The target is a bacterial MIP18 family-like domain-containing protein.

Target sequence: MTTEKQGAGSNPRVLDALRQVVDPELGINIVDLGLVYDSDVRDGLVHVRMTMTTPACPMEELLMEMVHSAILRELPEARSVDVDLVWDPAWNPEMMSPAAKAQLGRT

Starting nanobody, numbered sequentially rather than by an antibody scheme: EVQLVESGGGVVQPGGSLRLSCAASGFTFSRSGMYWYRQAAGIERELIAYILSYGTTYYVDSVKGRFTISRDNSENTMYLQMNSLRAEDTGLYYCARGEFDPGTKKYYANLFDHWGQGTLVTVSS

Computed backbone of the complex, before any changes:
């Protein structure tokens, strides 16, 4: 069964880097939050498509800095890292992992 | 206008030290992650270290323990202290800032191509 055309999680090294990025408002890593829509590495070109739980301008730049630096740390040989912040599809809580849902007070 | 000016390069013997500076203007330095790259002849620019807007640092393995990145937000200047220099550290050193475009929602180092001329480090015996 091929999964190469699945958008989310297509590069395991990039995903491992992104699991180290914690959403500054929620305190949960962005992969478990379901915020990473695509991750791709081609010929040293890294591309990530991701979103935020709400469009809050002050947090956008900080989160993008965190994501970019984590990818460069994991793939320092990358020729470029391009992180796109997108709003389509809109994030919803069902995109979270079971662990993230439990942590956010489904108590 | 964004400007990044590298300085402090020179010729040193192996085992020597140099301190590079990156003077920045045209943006809010304290809110930017800052990056050092180097480029040897015939090779692509490579990342060597960064210091994020909130102070977290990172070094690639080849320079870890020998190089120290720092920043002075009151002087809008980033530094790279290079100790125990080796021949393979020879190259042109560039700084870059992390750049976010709020219109396109893209982020990466030197998104708008504000590379300076660099500062040359030559390590030879």
């Amino acid at each position: 069964m091929t999964t190469e055309k699945q958008g989310a999680g297509s590069n395991p090294r990039v995903l491992d880097a992104l699991r180290q990025v914690v959403d500054p408002e929620l305190g949960i890593n962005i992969v478990d939050l379901g915020l990473v829509y695509d991750s791709d590495v081609r010929d040293g070109l890294v591309h990530v498509r991701m979103t935020m739980t709400t469009p809050a301008c002050p947090m956008e730049e900080l989160l993008m800095e965190m994501v970019h630096s984590a990818i460069l740390r994991e793939l320092p040989e990358a020729r470029s890292v391009d992180v796109d912040l997108v709003w389509d599809p809109a994030w919803n809580p069902e995109m979270m992992s079971p662990a993230a849902k439990a942590q956010l007070g489904r108590t | 206008e964004v400007q990044l000016v590298e300085s402090g390069g020179g010729v040193v013997q192996p085992g020597g030290s140099l301190r590079l500076s990156c003077a920045a203007s045209g943006f809010t330095f304290s809110r930017s992650g800052m990056y050092w790259y180097r480029q040897a002849a015939g090779i692509e620019r490579e990342l060597i270290a960064y210091i994020l807007s909130y102070g977290t640092t990172y070094y690639v393995d080849s320079v870890k323990g020998r190089f120290t990145i720092s920043r002075d937000n009151s002087e809008n200047t980033m530094y790279l202290q290079m100790n125990s220099l080796r021949a393979e550290d020879t190259g042109l050193y560039y700084c870059a800032r992390g750049e976010f475009d709020p219109g396109t929602k893209k982020y990466y180092a030197n998104l708008f191509d504000h590379w300076g001329q660099g500062t040359l480090v030559t390590v030879s015996s």

All structures here are computed, and every verdict rests on a predicted interface rather than a measured affinity.

## Variant 1: Tyr100 and Arg105

Q: What do p.Phe100Tyr and p.Lys105Arg, both in the binder's CDR3, do to the starting template?

A: Predicted affinity stays about level, so the template is unchanged. Tyr100 keeps phenylalanine's packing against target Glu60, Glu61 and Met64 and adds a hydrogen bond to Glu60. Arg105 retains the backbone hydrogen bond to target Leu85 and reaches Trp87, but gives up lysine's salt bridge to Glu60. Gain and loss may cancel.

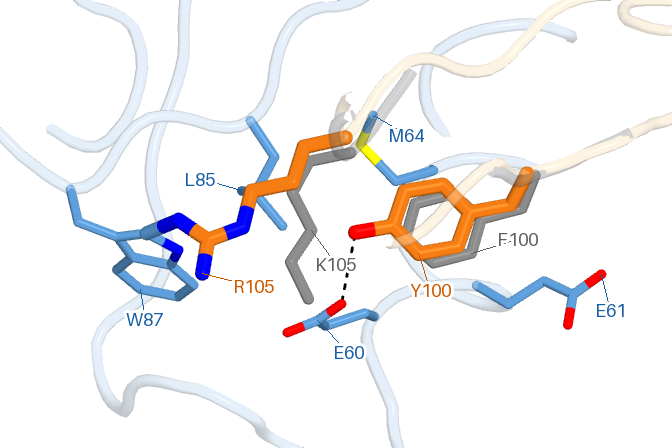
Binder p.Lys105Arg and p.Phe100Tyr, with old side chains in gray and new ones in orange, beside target Glu60, Met64, Leu85 and Trp87 in blue. Dashes in these pictures mark polar contacts in a single prediction; only those that persist from model to model count as bonds in the text.

## Variant 2: Arg33 and Tyr106

Q: How does p.Gly33Arg in CDR1 fare with p.Lys106Tyr in CDR3?

A: The variant ranks far worse and has no reliable placement on the target. In the template, the Gly33 backbone hydrogen-bonds to target Glu65, so a long arginine may be crowded against that helix. Tyrosine also removes the positive charge that pairs binder Lys106 with target Asp82 and Asp84. Either change could be responsible.

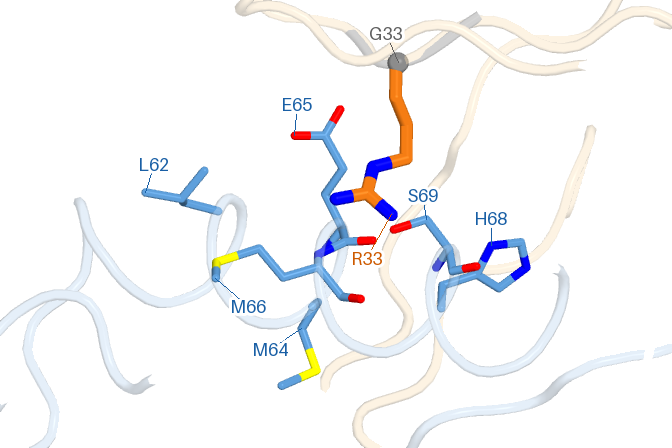
Binder p.Gly33Arg, overlaid on the template's pose, near target Glu65, His68 and Ser69.

## Variant 3: Leu50 and Ala108

Q: What follows from p.Tyr50Leu in CDR2 and p.Tyr108Ala in CDR3?

A: Predicted affinity falls sharply, and the binding mode becomes uncertain. The template's Tyr50 hydrogen-bonds to target Arg73 and the Ser69 backbone, which a leucine side chain cannot do. Binder Tyr108 rests against target Asp82, and alanine offers much less surface for that contact.

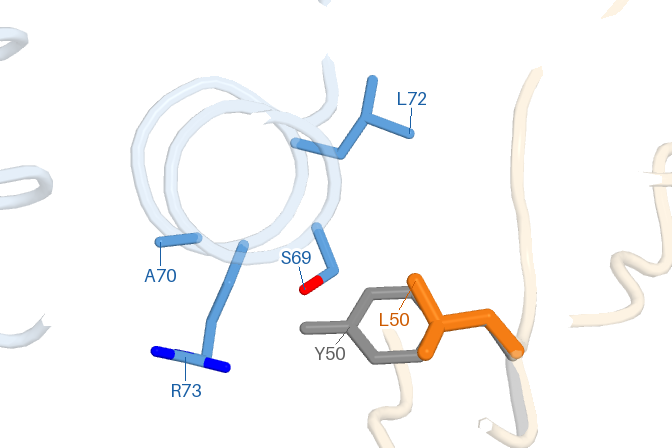
Binder p.Tyr50Leu, overlaid on the template's pose, near target Ser69, Leu72 and Arg73.

## Variant 4: His54 and Met105

Q: What happens with p.Tyr54His in CDR2 and p.Lys105Met in CDR3?

A: The modelled interface deteriorates badly, leaving no trustworthy pose. Binder Tyr54 lies against target Leu62 and Met66 in the template, a hydrophobic patch that may suit the smaller, more polar histidine less well. Methionine approximates the reach of Lys105 but lacks the charge for its salt bridge to target Glu60.

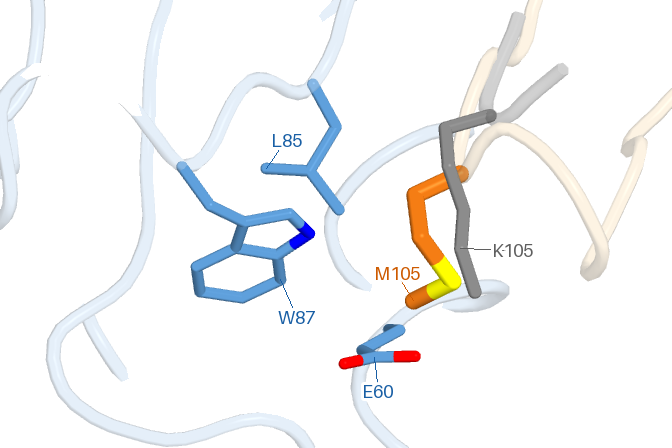
Binder p.Lys105Met with target Glu60, Leu85 and Trp87.

## Variant 5: His52 and Leu107

Q: How do p.Leu52His in CDR2 and p.Tyr107Leu in CDR3 compare with the template?

A: They rank far worse, with no dependable complex to inspect. The template's Leu52 sits against target Glu65 and Ser69, while its Tyr107 covers Met64, Glu65 and His68 and pairs with the Val83 backbone. Both substitutions alter shapes that meet the same target helix, and their effects cannot be separated.

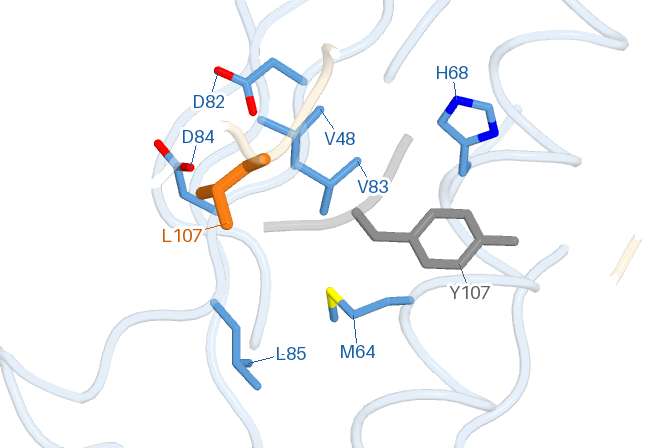
Binder p.Tyr107Leu, overlaid on the template's pose, near target Met64, His68 and Val83.

## Variant 6: Arg106 and Ser109

Q: What do p.Lys106Arg and p.Ala109Ser do in CDR3?

A: The pair is predicted to strengthen binding greatly, and this variant becomes the template. Arg106 preserves the salt bridges to target Asp82 and Asp84. Where Ala109 bonded to target His68 through its backbone, Ser109 uses its hydroxyl, and its backbone pairs with target Val81. Binder Leu111 also gains a backbone hydrogen bond to target Arg79, and binder Tyr50 now leans on target Arg73.

CDR3 already follows the target strand at Val83 and Leu85, so its backbone pairing now runs farther. That plausibly explains the gain, although neither substitution can be credited alone.

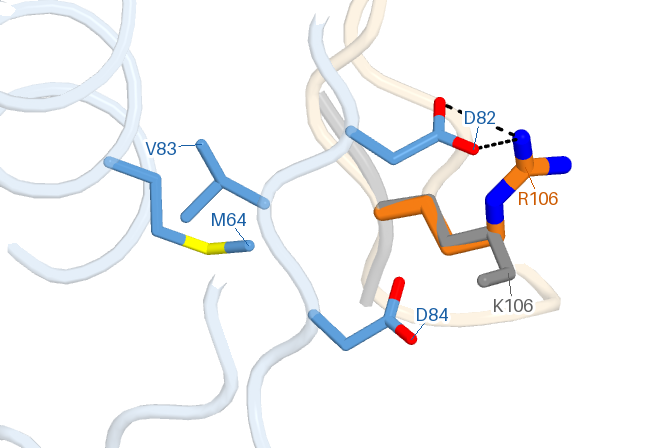
Binder p.Lys106Arg with target Asp82, Val83 and Asp84.

## Variant 7: Met106 and Asn107

Q: What comes of the adjacent CDR3 substitutions p.Arg106Met and p.Tyr107Asn?

A: Predicted affinity drops steeply, and the binder's position is unresolved. Methionine cannot replace arginine's salt bridges to target Asp82 and Asp84. Small, polar asparagine is also unlikely to reproduce the packing of Tyr107 against target Met64, Glu65 and His68.

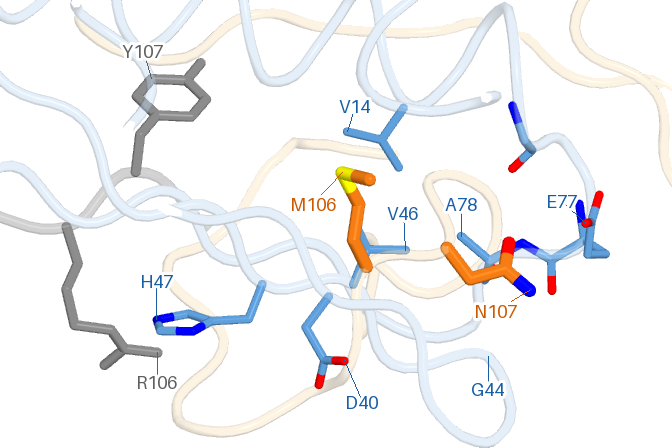
Binder p.Arg106Met and p.Tyr107Asn, overlaid on the template's pose, with target residues including Val46, His47, Leu75 and Glu77.

## Variant 8: Val107 and Asp111

Q: How does CDR3 respond to p.Tyr107Val and p.Leu111Asp?

A: This variant ranks far below the template and yields no convincing pose. Valine may be too short to fill the space Tyr107 occupies against the target helix. Binder Leu111 packs against target Arg79 and pairs with its backbone. Aspartate might complement that arginine's charge, but it sacrifices nonpolar surface and generally favors strands less.

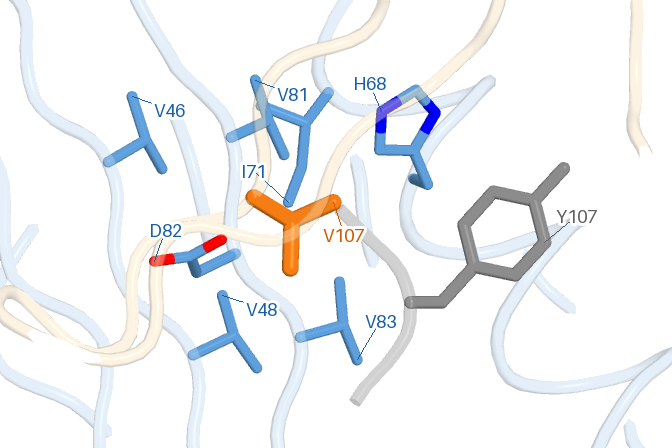
Binder p.Tyr107Val, overlaid on the template's pose, near target His68, Val81 and Val83.

## Variant 9: His53 and Tyr106

Q: What is the effect of p.Ser53His in CDR2 with p.Arg106Tyr in CDR3?

A: Binding is predicted to weaken greatly, with no clear docking arrangement. The template's Ser53 holds target Glu65 through both backbone and hydroxyl, a geometry that bulkier histidine may disrupt. As in variant 2, tyrosine at binder position 106 removes the charge facing target Asp82 and Asp84.

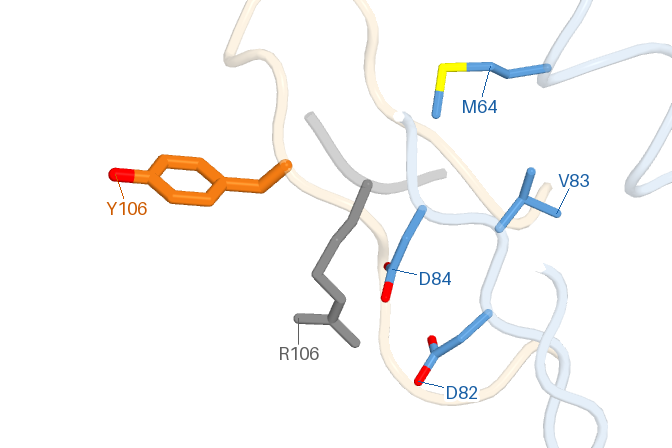
Binder p.Arg106Tyr, overlaid on the template's pose, near target Asp82, Val83 and Asp84.

## Variant 10: Phe105 and Lys109

Q: Where do p.Lys105Phe and p.Ser109Lys, both in CDR3, leave the design?

A: It ranks much worse, and its contacts cannot be read reliably. Phenylalanine forfeits the salt bridge from Lys105 to target Glu60. The template's Ser109 bonds to target His68 and the Val81 backbone, where a long lysine may not fit.

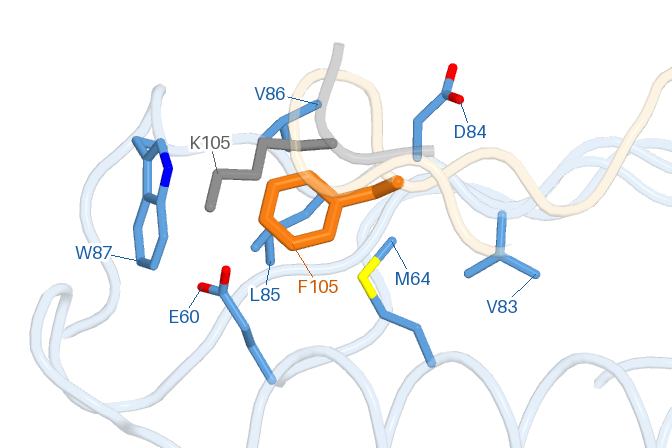
Binder p.Lys105Phe, overlaid on the template's pose, near target Glu60, Leu85 and Trp87.

## Variant 11: Val33 and Asp110

Q: What happens with p.Gly33Val in CDR1 and p.Asn110Asp in CDR3?

A: The modelled interface improves, and both substitutions enter the template. Val33 keeps the backbone hydrogen bond to target Glu65 and adds packing against it. Nearby, binder Tyr35 gains contact with target Ser69, while binder Tyr50 stops packing against Arg73.

Asp110, like the asparagine before it, only grazes target Arg79 and Ser80. Valine filling a small gap is the more visible explanation, but attraction between Asp110 and Arg79 could contribute.

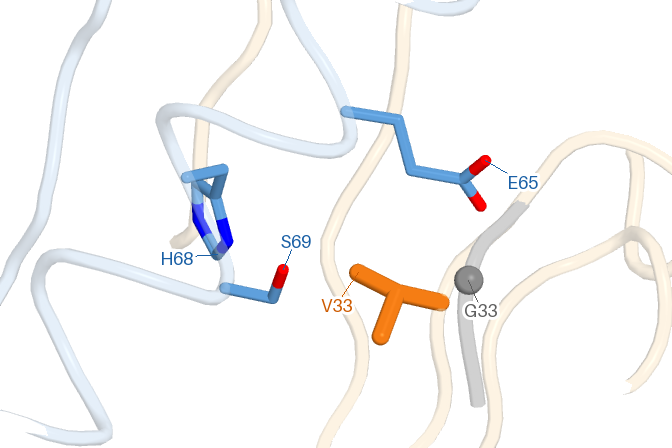
Binder p.Gly33Val with target Glu65, His68 and Ser69.

## Variant 12: Ala31 and Met105

Q: How does p.Arg31Ala in CDR1 fare alongside p.Lys105Met in CDR3?

A: Predicted affinity falls a long way, and no credible pose emerges. In the template, Arg31 forms a salt bridge with target Glu61, as Lys105 does with target Glu60. Neutralizing both probably costs the binder its hold on the acidic start of this helix.

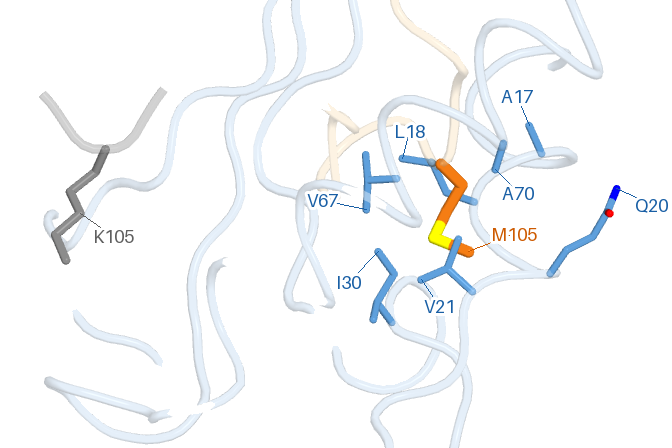
Binder p.Lys105Met, overlaid on the template's pose, with target residues including Leu18, Val21, Ile30 and Val67.

## Variant 13: His33 and Glu112

Q: What follows from p.Val33His in CDR1 and p.Phe112Glu in CDR3?

A: The modelled interface deteriorates severely, and the binder's placement is doubtful. Histidine may be too large where Val33 meets target Glu65, which would also fit the arginine result in variant 2. Glutamate removes the Phe112 ring that rests on target Arg79, and its complementary charge does not rescue this pair.

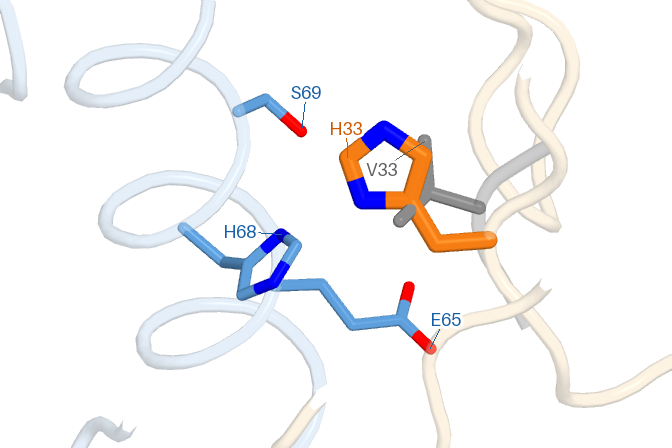
Binder p.Val33His with target Glu65, His68 and Ser69.

## Variant 14: Arg109 and Tyr112

Q: What do p.Ser109Arg and p.Phe112Tyr do in CDR3?

A: Together they are predicted to weaken binding sharply, leaving the pose uncertain. Tyrosine adds only a hydroxyl to the ring beside target Arg79, whereas arginine greatly enlarges the residue bonded to target His68 and Val81. Crowding at binder position 109 would agree with variant 10, though neither variant isolates it.

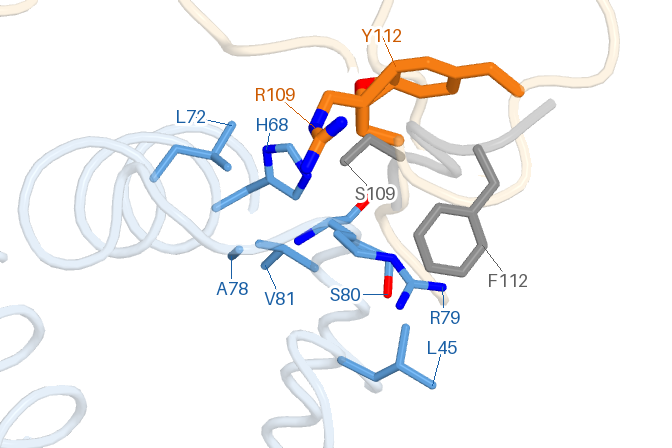
Binder p.Ser109Arg and p.Phe112Tyr with target His68, Leu72, Arg79 and Val81.

## Variant 15: Lys106 and Trp107

Q: How do the CDR3 substitutions p.Arg106Lys and p.Tyr107Trp compare with the template?

A: The variant ranks worse. Lys106 keeps the salt bridge to target Asp84 but not Asp82. Trp107 retains tyrosine's packing and backbone pairing, adds packing against target Val83, and swaps a hydrogen bond with Glu65 for one with His68.

Elsewhere, binder Tyr50 gains hydrogen bonds to target Ser69, and binder Phe100 gains contact with Glu60. However, binder Val33 loses its hydrogen bond to target Glu65, and binder Leu52 and Tyr35 lose packing against Glu65 and Ser69, respectively. The larger ring may be displacing its neighbors, though the lysine could also matter.

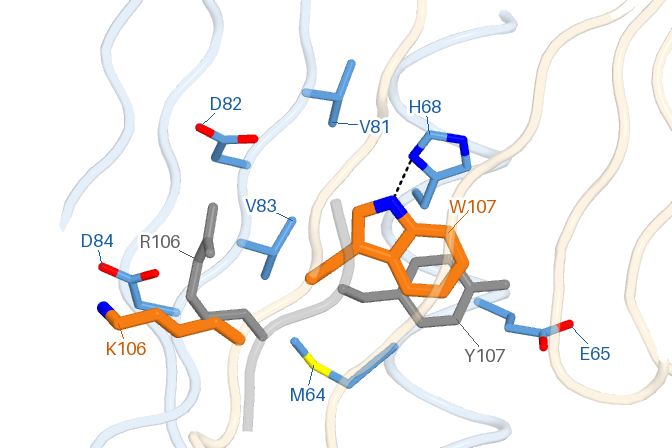
Binder p.Tyr107Trp and p.Arg106Lys with target Glu65, His68, Asp82, Val83 and Asp84.

## Variant 16: Tyr100 and Ile107

Q: What comes of combining p.Phe100Tyr and p.Tyr107Ile in CDR3?

A: Predicted affinity rises, making this the new template. Tyr100 adds packing and a hydrogen bond to target Glu60. Ile107 loses tyrosine's hydrogen bond to target Glu65 but keeps the helix packing and strand pairing, and now packs against Val83 too. Binder Tyr35 gains a hydrogen bond to the target Ser69 backbone and binder Tyr54 engages Glu61, while binder Val33 loses its bond to Glu65.

Tyr100 also appears in the neutral variant 1, with a different partner, so the credit remains shared. Isoleucine's strand-friendly shape may suit position 107, with more reach than valine and different branching from leucine.

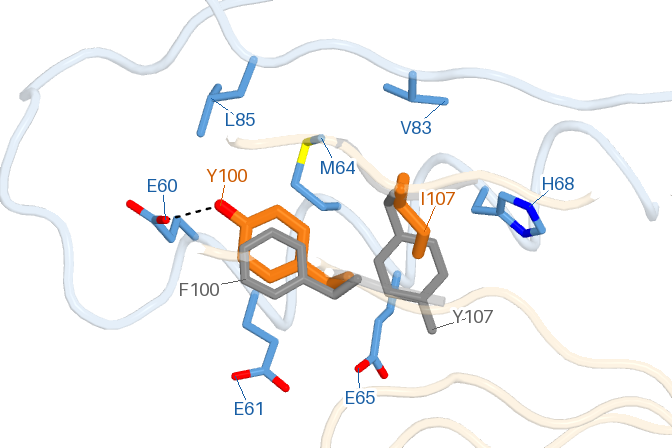
Binder p.Tyr107Ile and p.Phe100Tyr with target Glu60, Met64, Glu65, His68 and Val83.

## Variant 17: Trp54 and Ala98

Q: What is the effect of p.Tyr54Trp in CDR2 with p.Gly98Ala in CDR3?

A: The ranking is essentially unchanged, and the template stays. Trp54 still touches target Leu62 but loses tyrosine's hydrogen bond and packing with Glu61. Ala98 packs against target His68, which glycine hardly reaches, possibly offsetting that loss.

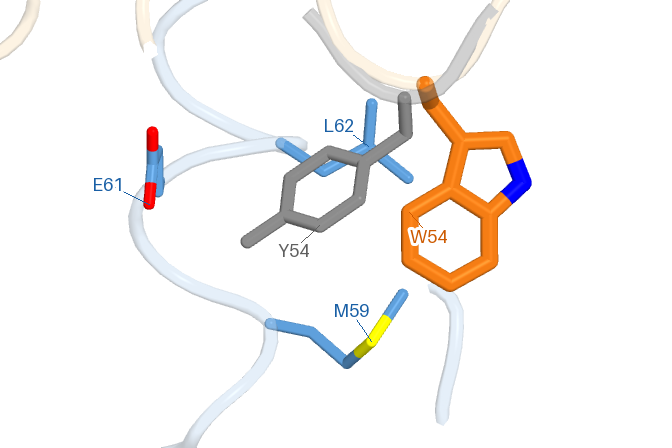
Binder p.Tyr54Trp with target Met59, Glu61 and Leu62.

## The resulting design

Variant 16 is the best overall, ranking far better than the start with a confidently predicted interface. It carries p.Gly33Val, p.Phe100Tyr, p.Lys106Arg, p.Tyr107Ile, p.Ala109Ser and p.Asn110Asp.

Final sequence: EVQLVESGGGVVQPGGSLRLSCAASGFTFSRSVMYWYRQAAGIERELIAYILSYGTTYYVDSVKGRFTISRDNSENTMYLQMNSLRAEDTGLYYCARGEYDPGTKRIYSDLFDHWGQGTLVTVSS

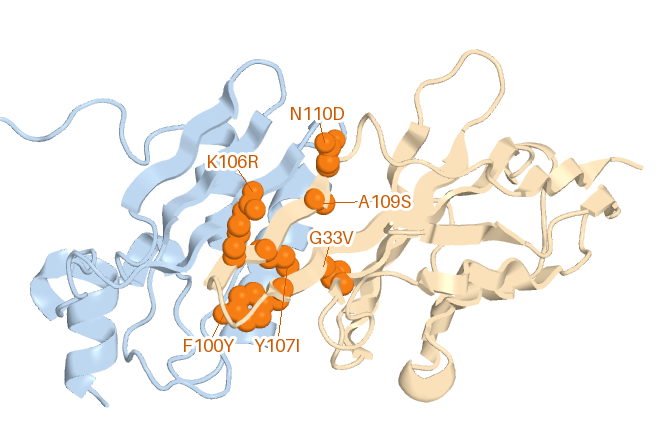
The final complex, with the target in pale blue, the binder in pale orange and side chains that differ from the start as orange spheres.

## What this target wants

The predictions favor a CDR3 that runs along the target's strand and adjoining loop, with the backbones of binder positions 105, 107, 109 and 111 pairing with target Leu85, Val83, Val81 and Arg79. Because substitutions come in pairs, individual side-chain preferences are inferences. The favored combination has isoleucine at 107 between helix and strand, a small serine at 109 bonding to target His68, and nonpolar Leu111 and Phe112 against target Arg79.

Positive charges are favored opposite the acidic patches: binder Arg31 at target Glu61, Lys105 at Glu60, and Arg106 at Asp82. Along the helix, the binder's compact Val33, Leu52 and Ser53 surround target Glu65. Its tyrosines combine packing with hydrogen bonds: Tyr35 to target His68 and Ser69, Tyr50 to Arg73, Tyr54 to Glu61, and Tyr100 to Glu60.

The predictions argue against neutralizing binder position 105 or 106, placing bulky residues at 33, 53 or 109, and making 111 or 112 acidic. Position 107 calls for care over shape, since variants carrying leucine, valine, asparagine or tryptophan there all rank below their templates.